Mutating a minibinder against a bacterial LPD11 domain-containing protein

The target, an LPD11 domain-containing protein or possibly one domain of it: MLTKKQNIELGRFALDIESHDEQFKYMLLNRLQTDCKYYLGYGNGNERRLWGETVEMHIEYMYIIYDSLKIKPEWLTEQQIKVYSDLMLQIKNDKNF

The starting design, an 86-residue minibinder: MNFRDLSREEREAYIKKIIDKAAEEIEKRSGKKYSRSELREAFDDFLRPFGEIPNPEYPGPYNMPVNDENFEEQVLFFVMYFLKRR

The predicted pose of the binder on its target:
């Protein structure tokens, strides 16, 4: 579950992202996906390497950008974001065990 | 074009440009000045996911495109990354 501070930050980010063009959004979303692949691979589940700081926030940033795009990218679907979320949270929860 | 396609000199010059602009934006947003050394360390960490091949002599953004069209975005992505951790 996200803290109150994290939810405020996500709301601020959602407003900020709307001030940027689609090139900015595609580029940041692509960077965030790259971080997911890194976390799941060579990054060995190291949450501190994520642009979003935590798994939960990183995934929320991805959803916010994705939802703000008028034309969704062909290289990333909403279902894939959910898969990243499930896999990354599983690794995080396992490390806390 | 990725950083790995740039000469060493071109890569360092581009990183310096990004860090100089990032320092300016960080000060504007946070009111704080950070050393270029601290910014450089954070920038190397920021780019580490793009350099997945272990090469301690040349860590960095092997697959990140670098050009005048994405300069402002790269600066902002780094500034946001840096400030989340501060």

The site was mostly helical. On the target, Phe13, Phe24, Met27, Leu28 and loop residue Trp51 formed a hydrophobic surface that met helix 3 of the binder, with Glu9, Asp21, Gln23 and Tyr61 as polar neighbours. Binder helix 2 lay against target Arg31, Thr34, Tyr38 and Arg49. All structures and binding effects here were computed, and none was tested by experiment. Each step applied its mutations to the incumbent, meaning the best design up to that point.

1. The complex with the p.Phe50Met/p.Glu69Tyr variant was predicted to be about as tight as the starting one. In helix 2, Phe50 had rested against target Arg31 and Thr34, whereas methionine reached only Arg31. Binder loop position 69 kept its hydrogen bond to target Gln23, as might be expected for a bond made through the backbone. Binder Arg85 gained contact with target Glu53. The starting design remained the incumbent.

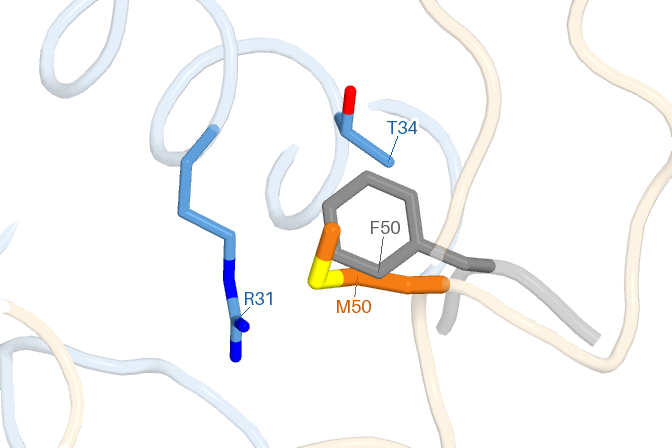
The p.Phe50Met site with target Arg31 and Thr34, showing the old side chain in gray, the new one in orange and target residues in blue. Each close-up shows one of several predicted models, with close polar atoms joined by dashes; the discussion ignores those that don't recur across predictions.

2. With p.Pro49Gly/p.Arg85Gln, the modelled association deteriorated sharply. Binder Pro49 had lain against target Tyr38, and Arg85, at the end of helix 3, had hydrogen-bonded to the backbone of target Arg48 and Leu50. The variant could not be placed reliably. Glycine offers no ring for packing and glutamine has less reach than arginine, so either could have been responsible.

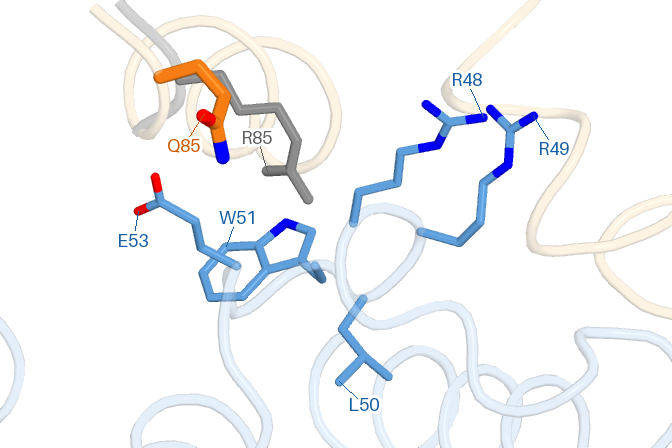
Binder p.Arg85Gln, overlaid on the earlier pose, near target Arg48, Leu50 and Glu53.

3. For the binder carrying p.Asp45Glu/p.Phe77Tyr, predicted association was strongly disfavored relative to the incumbent. Asp45 had formed a salt bridge with target Arg49, while Phe77 in helix 3 had sat among target Phe24, Met27 and Leu28. No trustworthy binding mode emerged. Even conservative mutations can be costly: the longer acid may have upset the salt bridge, or the added hydroxyl may have lacked a partner in those nonpolar surroundings.

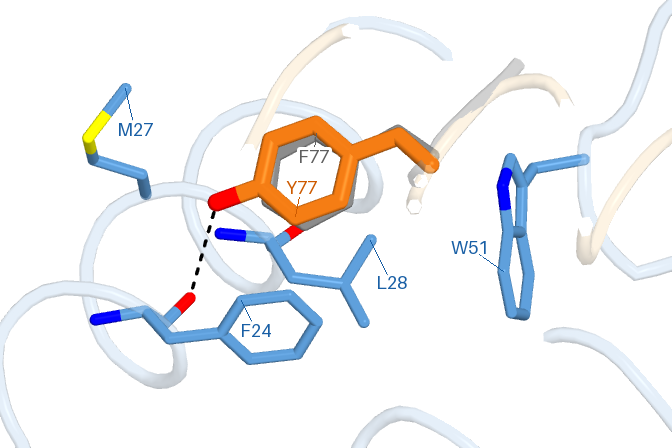
Binder p.Phe77Tyr with target Phe24, Met27, Leu28 and Trp51.

4. The p.Gln74Ser/p.Leu76Ile variant was predicted to bind far less tightly than the incumbent. In helix 3, Gln74 had only grazed target Met27, and serine made no consistent contact. Ile76 met target Phe24 as leucine had, and binder Pro54 picked up target Tyr42. These small differences did not explain the drop, though both new residues are poorer helix formers and may have unsettled the helix.

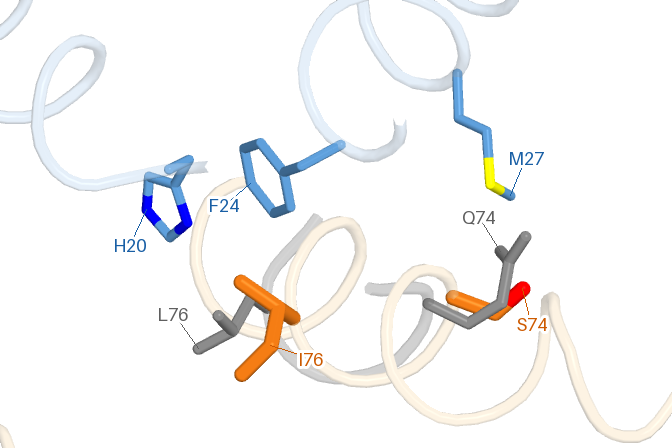
Binder p.Gln74Ser/p.Leu76Ile beside target His20, Phe24 and Met27.

5. With p.Phe46Glu/p.Pro49Lys, computed association fell steeply. Binder Phe46 had lain along target Arg31 and made a backbone hydrogen bond to it, and Pro49 had covered target Tyr38. The variant's position was too uncertain to read new contacts. An acid near an arginine looks attractive on paper, but putting charges at both positions probably spoiled a face of helix 2 that worked by nonpolar packing.

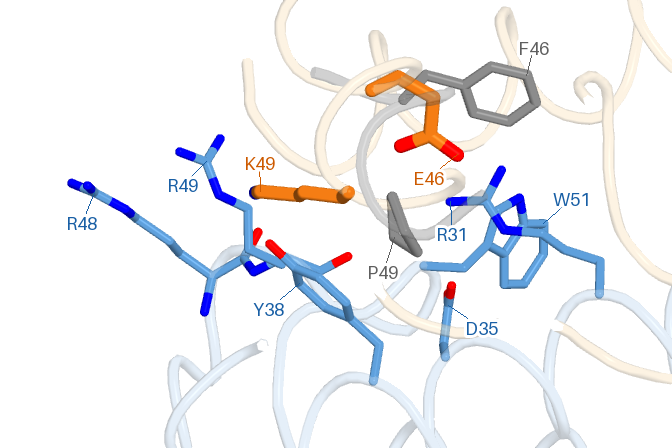
Binder p.Phe46Glu/p.Pro49Lys, superposed on the earlier pose, with target Arg31, Asp35 and Tyr38.

6. For p.Pro49Ile/p.Asn70Ile, association was heavily disfavored in the prediction. The mutations replaced the proline facing target Tyr38 and the loop asparagine touching target Met27, and left no dependable model of the complex. Extra hydrophobicity alone was evidently not enough. Proline and asparagine both have distinctive backbone preferences, which a beta-branched isoleucine may have failed to reproduce.

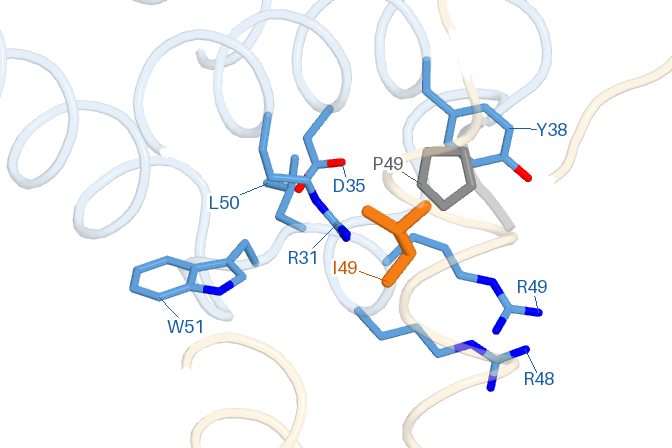
Binder p.Pro49Ile, laid onto the earlier pose, near target Arg31, Tyr38 and Arg49.

7. The complex with p.Phe46Met/p.Phe50Leu was expected to be much weaker than the incumbent's. Both binder rings had contacted target Arg31, with Phe50 also reaching target Thr34, and the variant found no convincing placement. Step 1 had tolerated losing the ring at 50, so suspicion fell on the loss of Phe46, the shape of leucine, or the removal of both rings together.

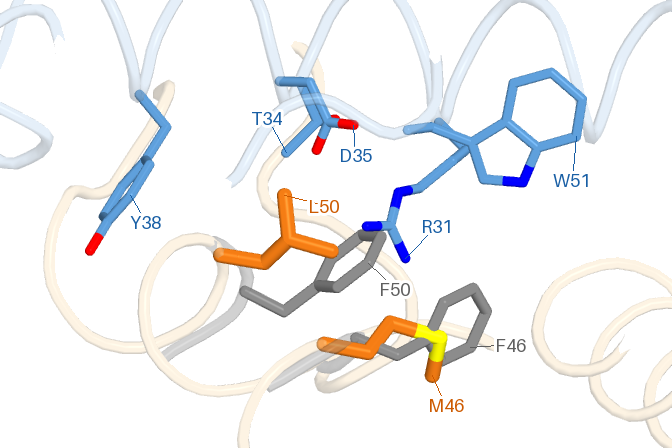
Binder p.Phe46Met/p.Phe50Leu, overlaid on the earlier pose, with target Arg31, Thr34 and Tyr38.

8. With p.Arg48Ala/p.Phe77Trp, predicted association worsened greatly. Binder Arg48 had pressed against target Arg49, so alanine should have relieved a repulsion, although it also shed packing surface. Tryptophan may have been too large for the space Phe77 had filled beside target Phe24, Met27 and Leu28. With no reliable structure for the variant, neither idea could be checked.

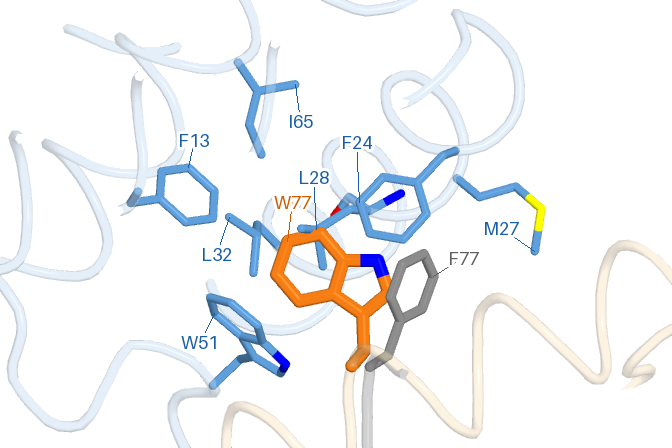
Binder p.Phe77Trp, superposed on the earlier pose, among target Phe24, Met27, Leu28 and Trp51.

9. For the binder carrying p.Pro49Arg/p.Glu73Lys, modelled association was far less favorable than for the incumbent. Glu73 in helix 3 had hydrogen-bonded to target Gln23 and touched Phe24 and Met27, while sitting close to the like charge of target Asp21. Lysine might have suited that acid, but no credible arrangement emerged. Any benefit could have been masked by replacing the proline at target Tyr38 with a cation near the target's arginines.

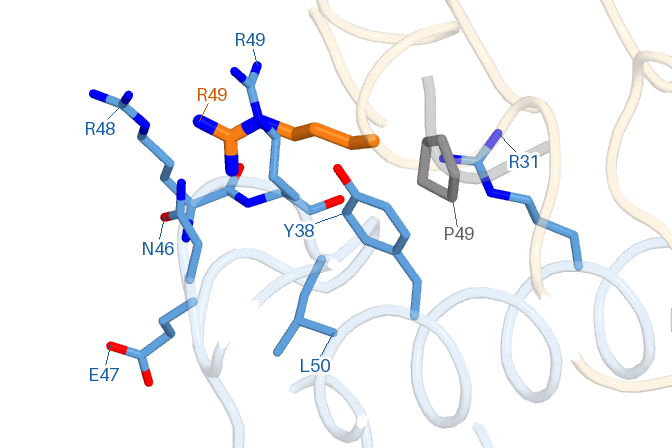
Binder p.Pro49Arg, laid onto the earlier pose, with target Arg31, Tyr38, Arg48 and Arg49.

10. The p.Arg48Trp/p.Arg85Leu variant was computed to bind much less tightly than the incumbent, and its docking was unresolved. A leucine side chain could not donate the hydrogen bonds that binder Arg85 had made to the backbone of target Arg48 and Leu50. Tryptophan removed the like charge beside target Arg49 but may have crowded that spot.

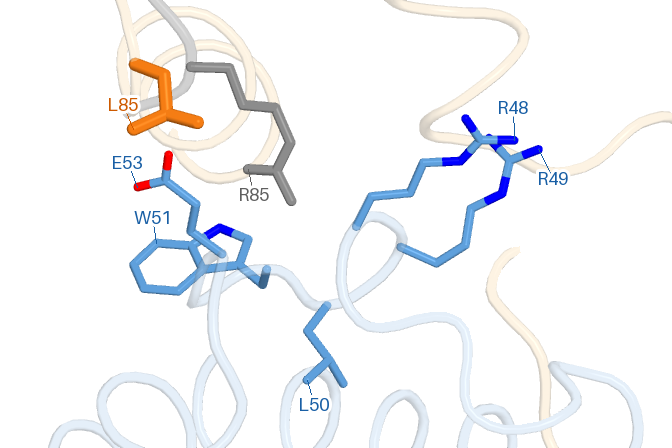
Binder p.Arg85Leu, overlaid on the earlier pose, beside target Arg48, Leu50 and Glu53.

11. With p.Arg48Val/p.Glu73Asn, predicted association improved, and this variant became the incumbent. Val48 kept contact with target Arg49 and added target Tyr38. Asn73 still lay against target Phe24 and Met27; it gave up the hydrogen bond to target Gln23, but binder Asn70 formed one instead. Binder Arg85 also reached target Glu53. Each mutation removed a like-charge pairing, with target Arg49 and Asp21 respectively, while preserving packing. That was a plausible source of the gain, though their shares could not be separated.

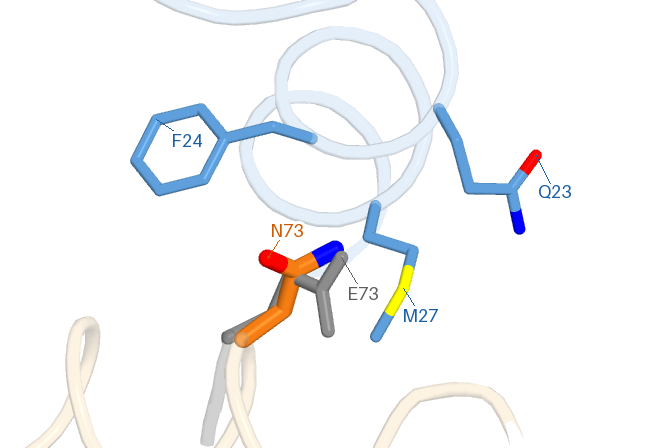
Binder p.Glu73Asn with target Gln23, Phe24 and Met27.

12. For the binder carrying p.Phe50Tyr/p.Phe77Ile, computed association was favored over the incumbent, and both mutations were carried forward with those of step 11. Tyr50 retained target Arg31 and Thr34. Ile77 retained target Phe24, Met27 and Leu28, plus the backbone hydrogen bond to Trp51. Binder Pro49 and Gln74 lost packing against target Asp35 and Met27, respectively, so the contacts gave no obvious reason for the gain. Perhaps isoleucine fitted the hydrophobic patch more comfortably, or tyrosine better suited its polar neighbours.

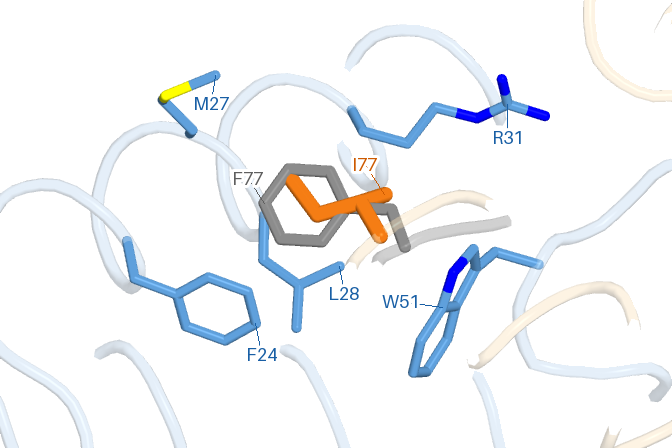
Binder p.Phe77Ile among target Phe24, Met27, Leu28 and Trp51.

13. The complex with p.Phe46Trp/p.Ile77Val was predicted to be less tight than the new incumbent's. Trp46 preserved the packing and backbone bond with target Arg31. Val77 still met target Phe24, Met27 and Leu28 but lost the backbone bond to Trp51. Binder Met80 also lost target Trp51, and Lys84 its salt bridge to target Glu9, while gains such as a hydrogen bond from Asn73 to target Asp21 did not compensate. The smaller valine may have reseated helix 3, although the larger ring at 46 could have contributed.

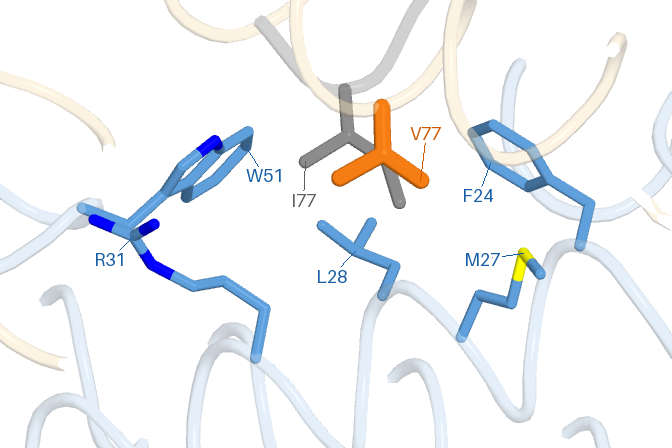
Binder p.Ile77Val beside target Phe24, Met27, Leu28 and Trp51.

14. With p.Tyr50Asp/p.Arg85Asn, modelled association deteriorated severely, and the binder shifted on the target. Asp50 made no lasting contact where tyrosine had covered target Arg31 and Thr34. Asn85 merely brushed target Glu53, without arginine's bonds to the target backbone. Binder Asp45 and Val48 both let go of target Arg49, although Met80 gained target Phe24. Shortening side chains on both helices probably removed supports that had set the binder's orientation.

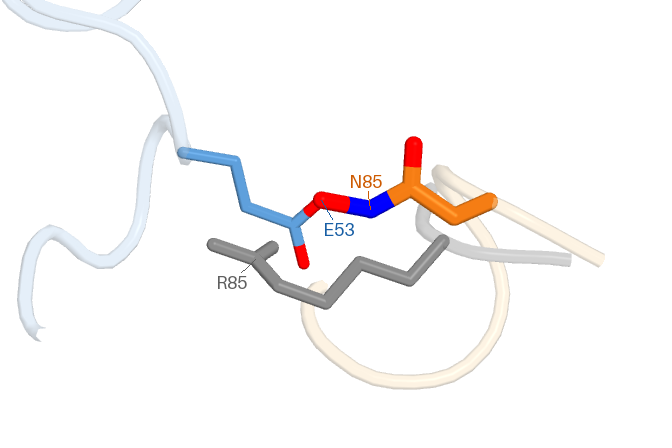
Binder p.Arg85Asn near target Glu53, with the old binder laid onto the new pose.

15. For p.Phe46Leu/p.Tyr81Arg, predicted association was strongly disfavored relative to the incumbent. Arg81 kept tyrosine's contact with target Trp51 and added a salt bridge to Glu53 and hydrogen bonds to the backbone of target Arg48, Leu50 and Trp51. However, binder Arg85 lost its own bonds to that stretch, suggesting that one arginine had displaced the other. Leu46 kept the backbone bond to target Arg31 but no longer packed against it, and the salt bridge from binder Asp45 to target Arg49 disappeared. The new polar contacts apparently could not cover these losses.

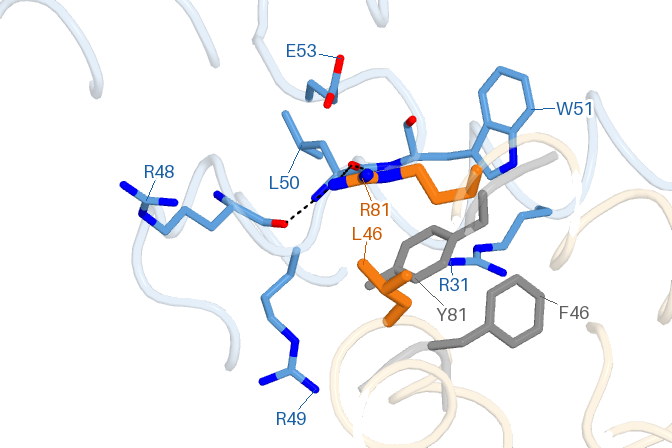
Binder p.Phe46Leu/p.Tyr81Arg with target Arg31, Arg48, Leu50, Trp51 and Glu53.

16. The p.Gln74Met/p.Tyr81Leu variant was expected to bind less tightly than the incumbent. Met74 skimmed target Met27 just as glutamine had, and Leu81 still touched target Trp51. Elsewhere, binder Arg85 lost its bond to the backbone of target Leu50 and binder Glu69 approached the like charge of target Asp21, despite gains such as binder Met64 meeting target Met27. The tyrosine ring may have helped position Arg85, since both variants lacking it disturbed that arginine's bonds.

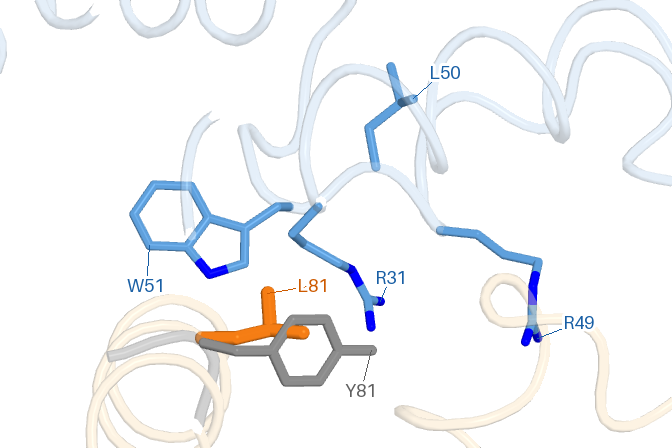
Binder p.Tyr81Leu near target Arg49, Leu50 and Trp51.

17. With p.Ile53Leu/p.Ile77Ser, computed association became far poorer, and the incumbent stayed. Binder loop position 53 lost only a marginal contact with target Tyr42. Ser77 kept the backbone bond to target Trp51 and added another hydrogen bond to it, but abandoned target Phe24, Met27 and Leu28. Binder Asn70 also lost target Met27, while Pro49 regained target Asp35. Uncovering the hydrophobic patch seemed the likelier cause, although the mutations were not tried apart.

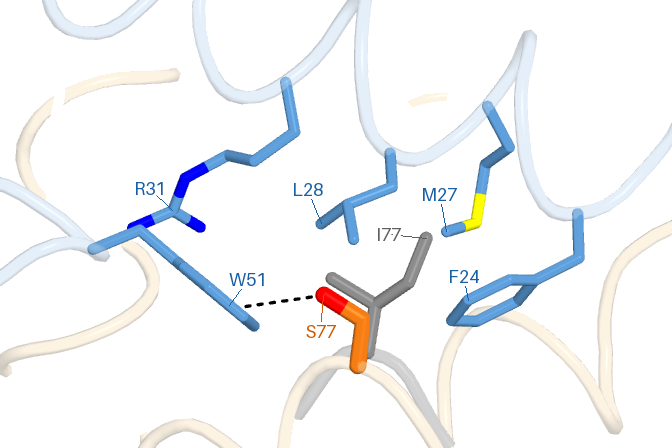
Binder p.Ile77Ser with target Phe24, Met27, Leu28 and Trp51.

The best design overall came from step 12. It carried p.Arg48Val/p.Phe50Tyr/p.Glu73Asn/p.Phe77Ile, had a confidently modelled interface, and was predicted to bind far better than the starting design.

Its sequence: MNFRDLSREEREAYIKKIIDKAAEEIEKRSGKKYSRSELREAFDDFLVPYGEIPNPEYPGPYNMPVNDENFENQVLIFVMYFLKRR

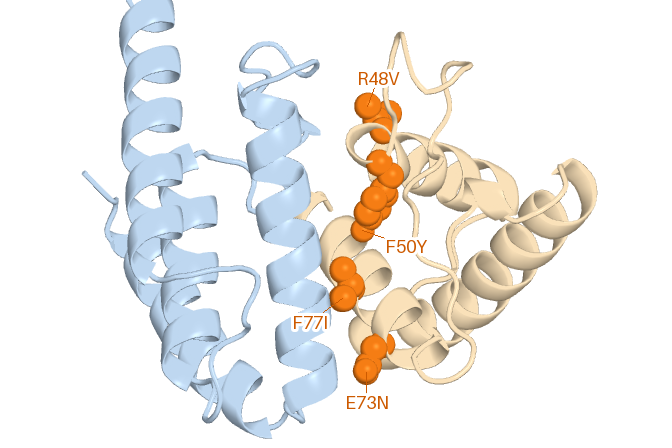
The whole final complex, with the target in pale blue, the binder in pale orange and side chains that differ from the start as orange spheres.

On binder helix 3, the predictions favored a hydrophobic face, with Ile77 against target Phe24, Met27 and Leu28, Leu76 on Phe24, Met80 on Phe13 and Trp51, and Tyr81 on Trp51. Phenylalanine also served at 77, whereas variants with tyrosine, tryptophan, valine or serine there fell behind. Polar residues flanked this face in the best model: a neutral Asn73 toward target Asp21, Lys84 pairing with target Glu9 and Tyr61, and a long Arg85 reaching the backbone of target Arg48 and Leu50.

On binder helix 2, the predictions favored aromatic Phe46 and Tyr50 against target Arg31, Pro49 against target Tyr38, and an acidic Asp45 with a compact, uncharged Val48 beside target Arg49. Every variant that replaced Pro49 or Arg85 fared far worse. Because mutations always came in pairs, these single-position preferences remained inferences. Taken together, the models argued against like charges across the interface, against polar residues on the hydrophobic patch, and against adding hydrogen bonds at the expense of existing packing.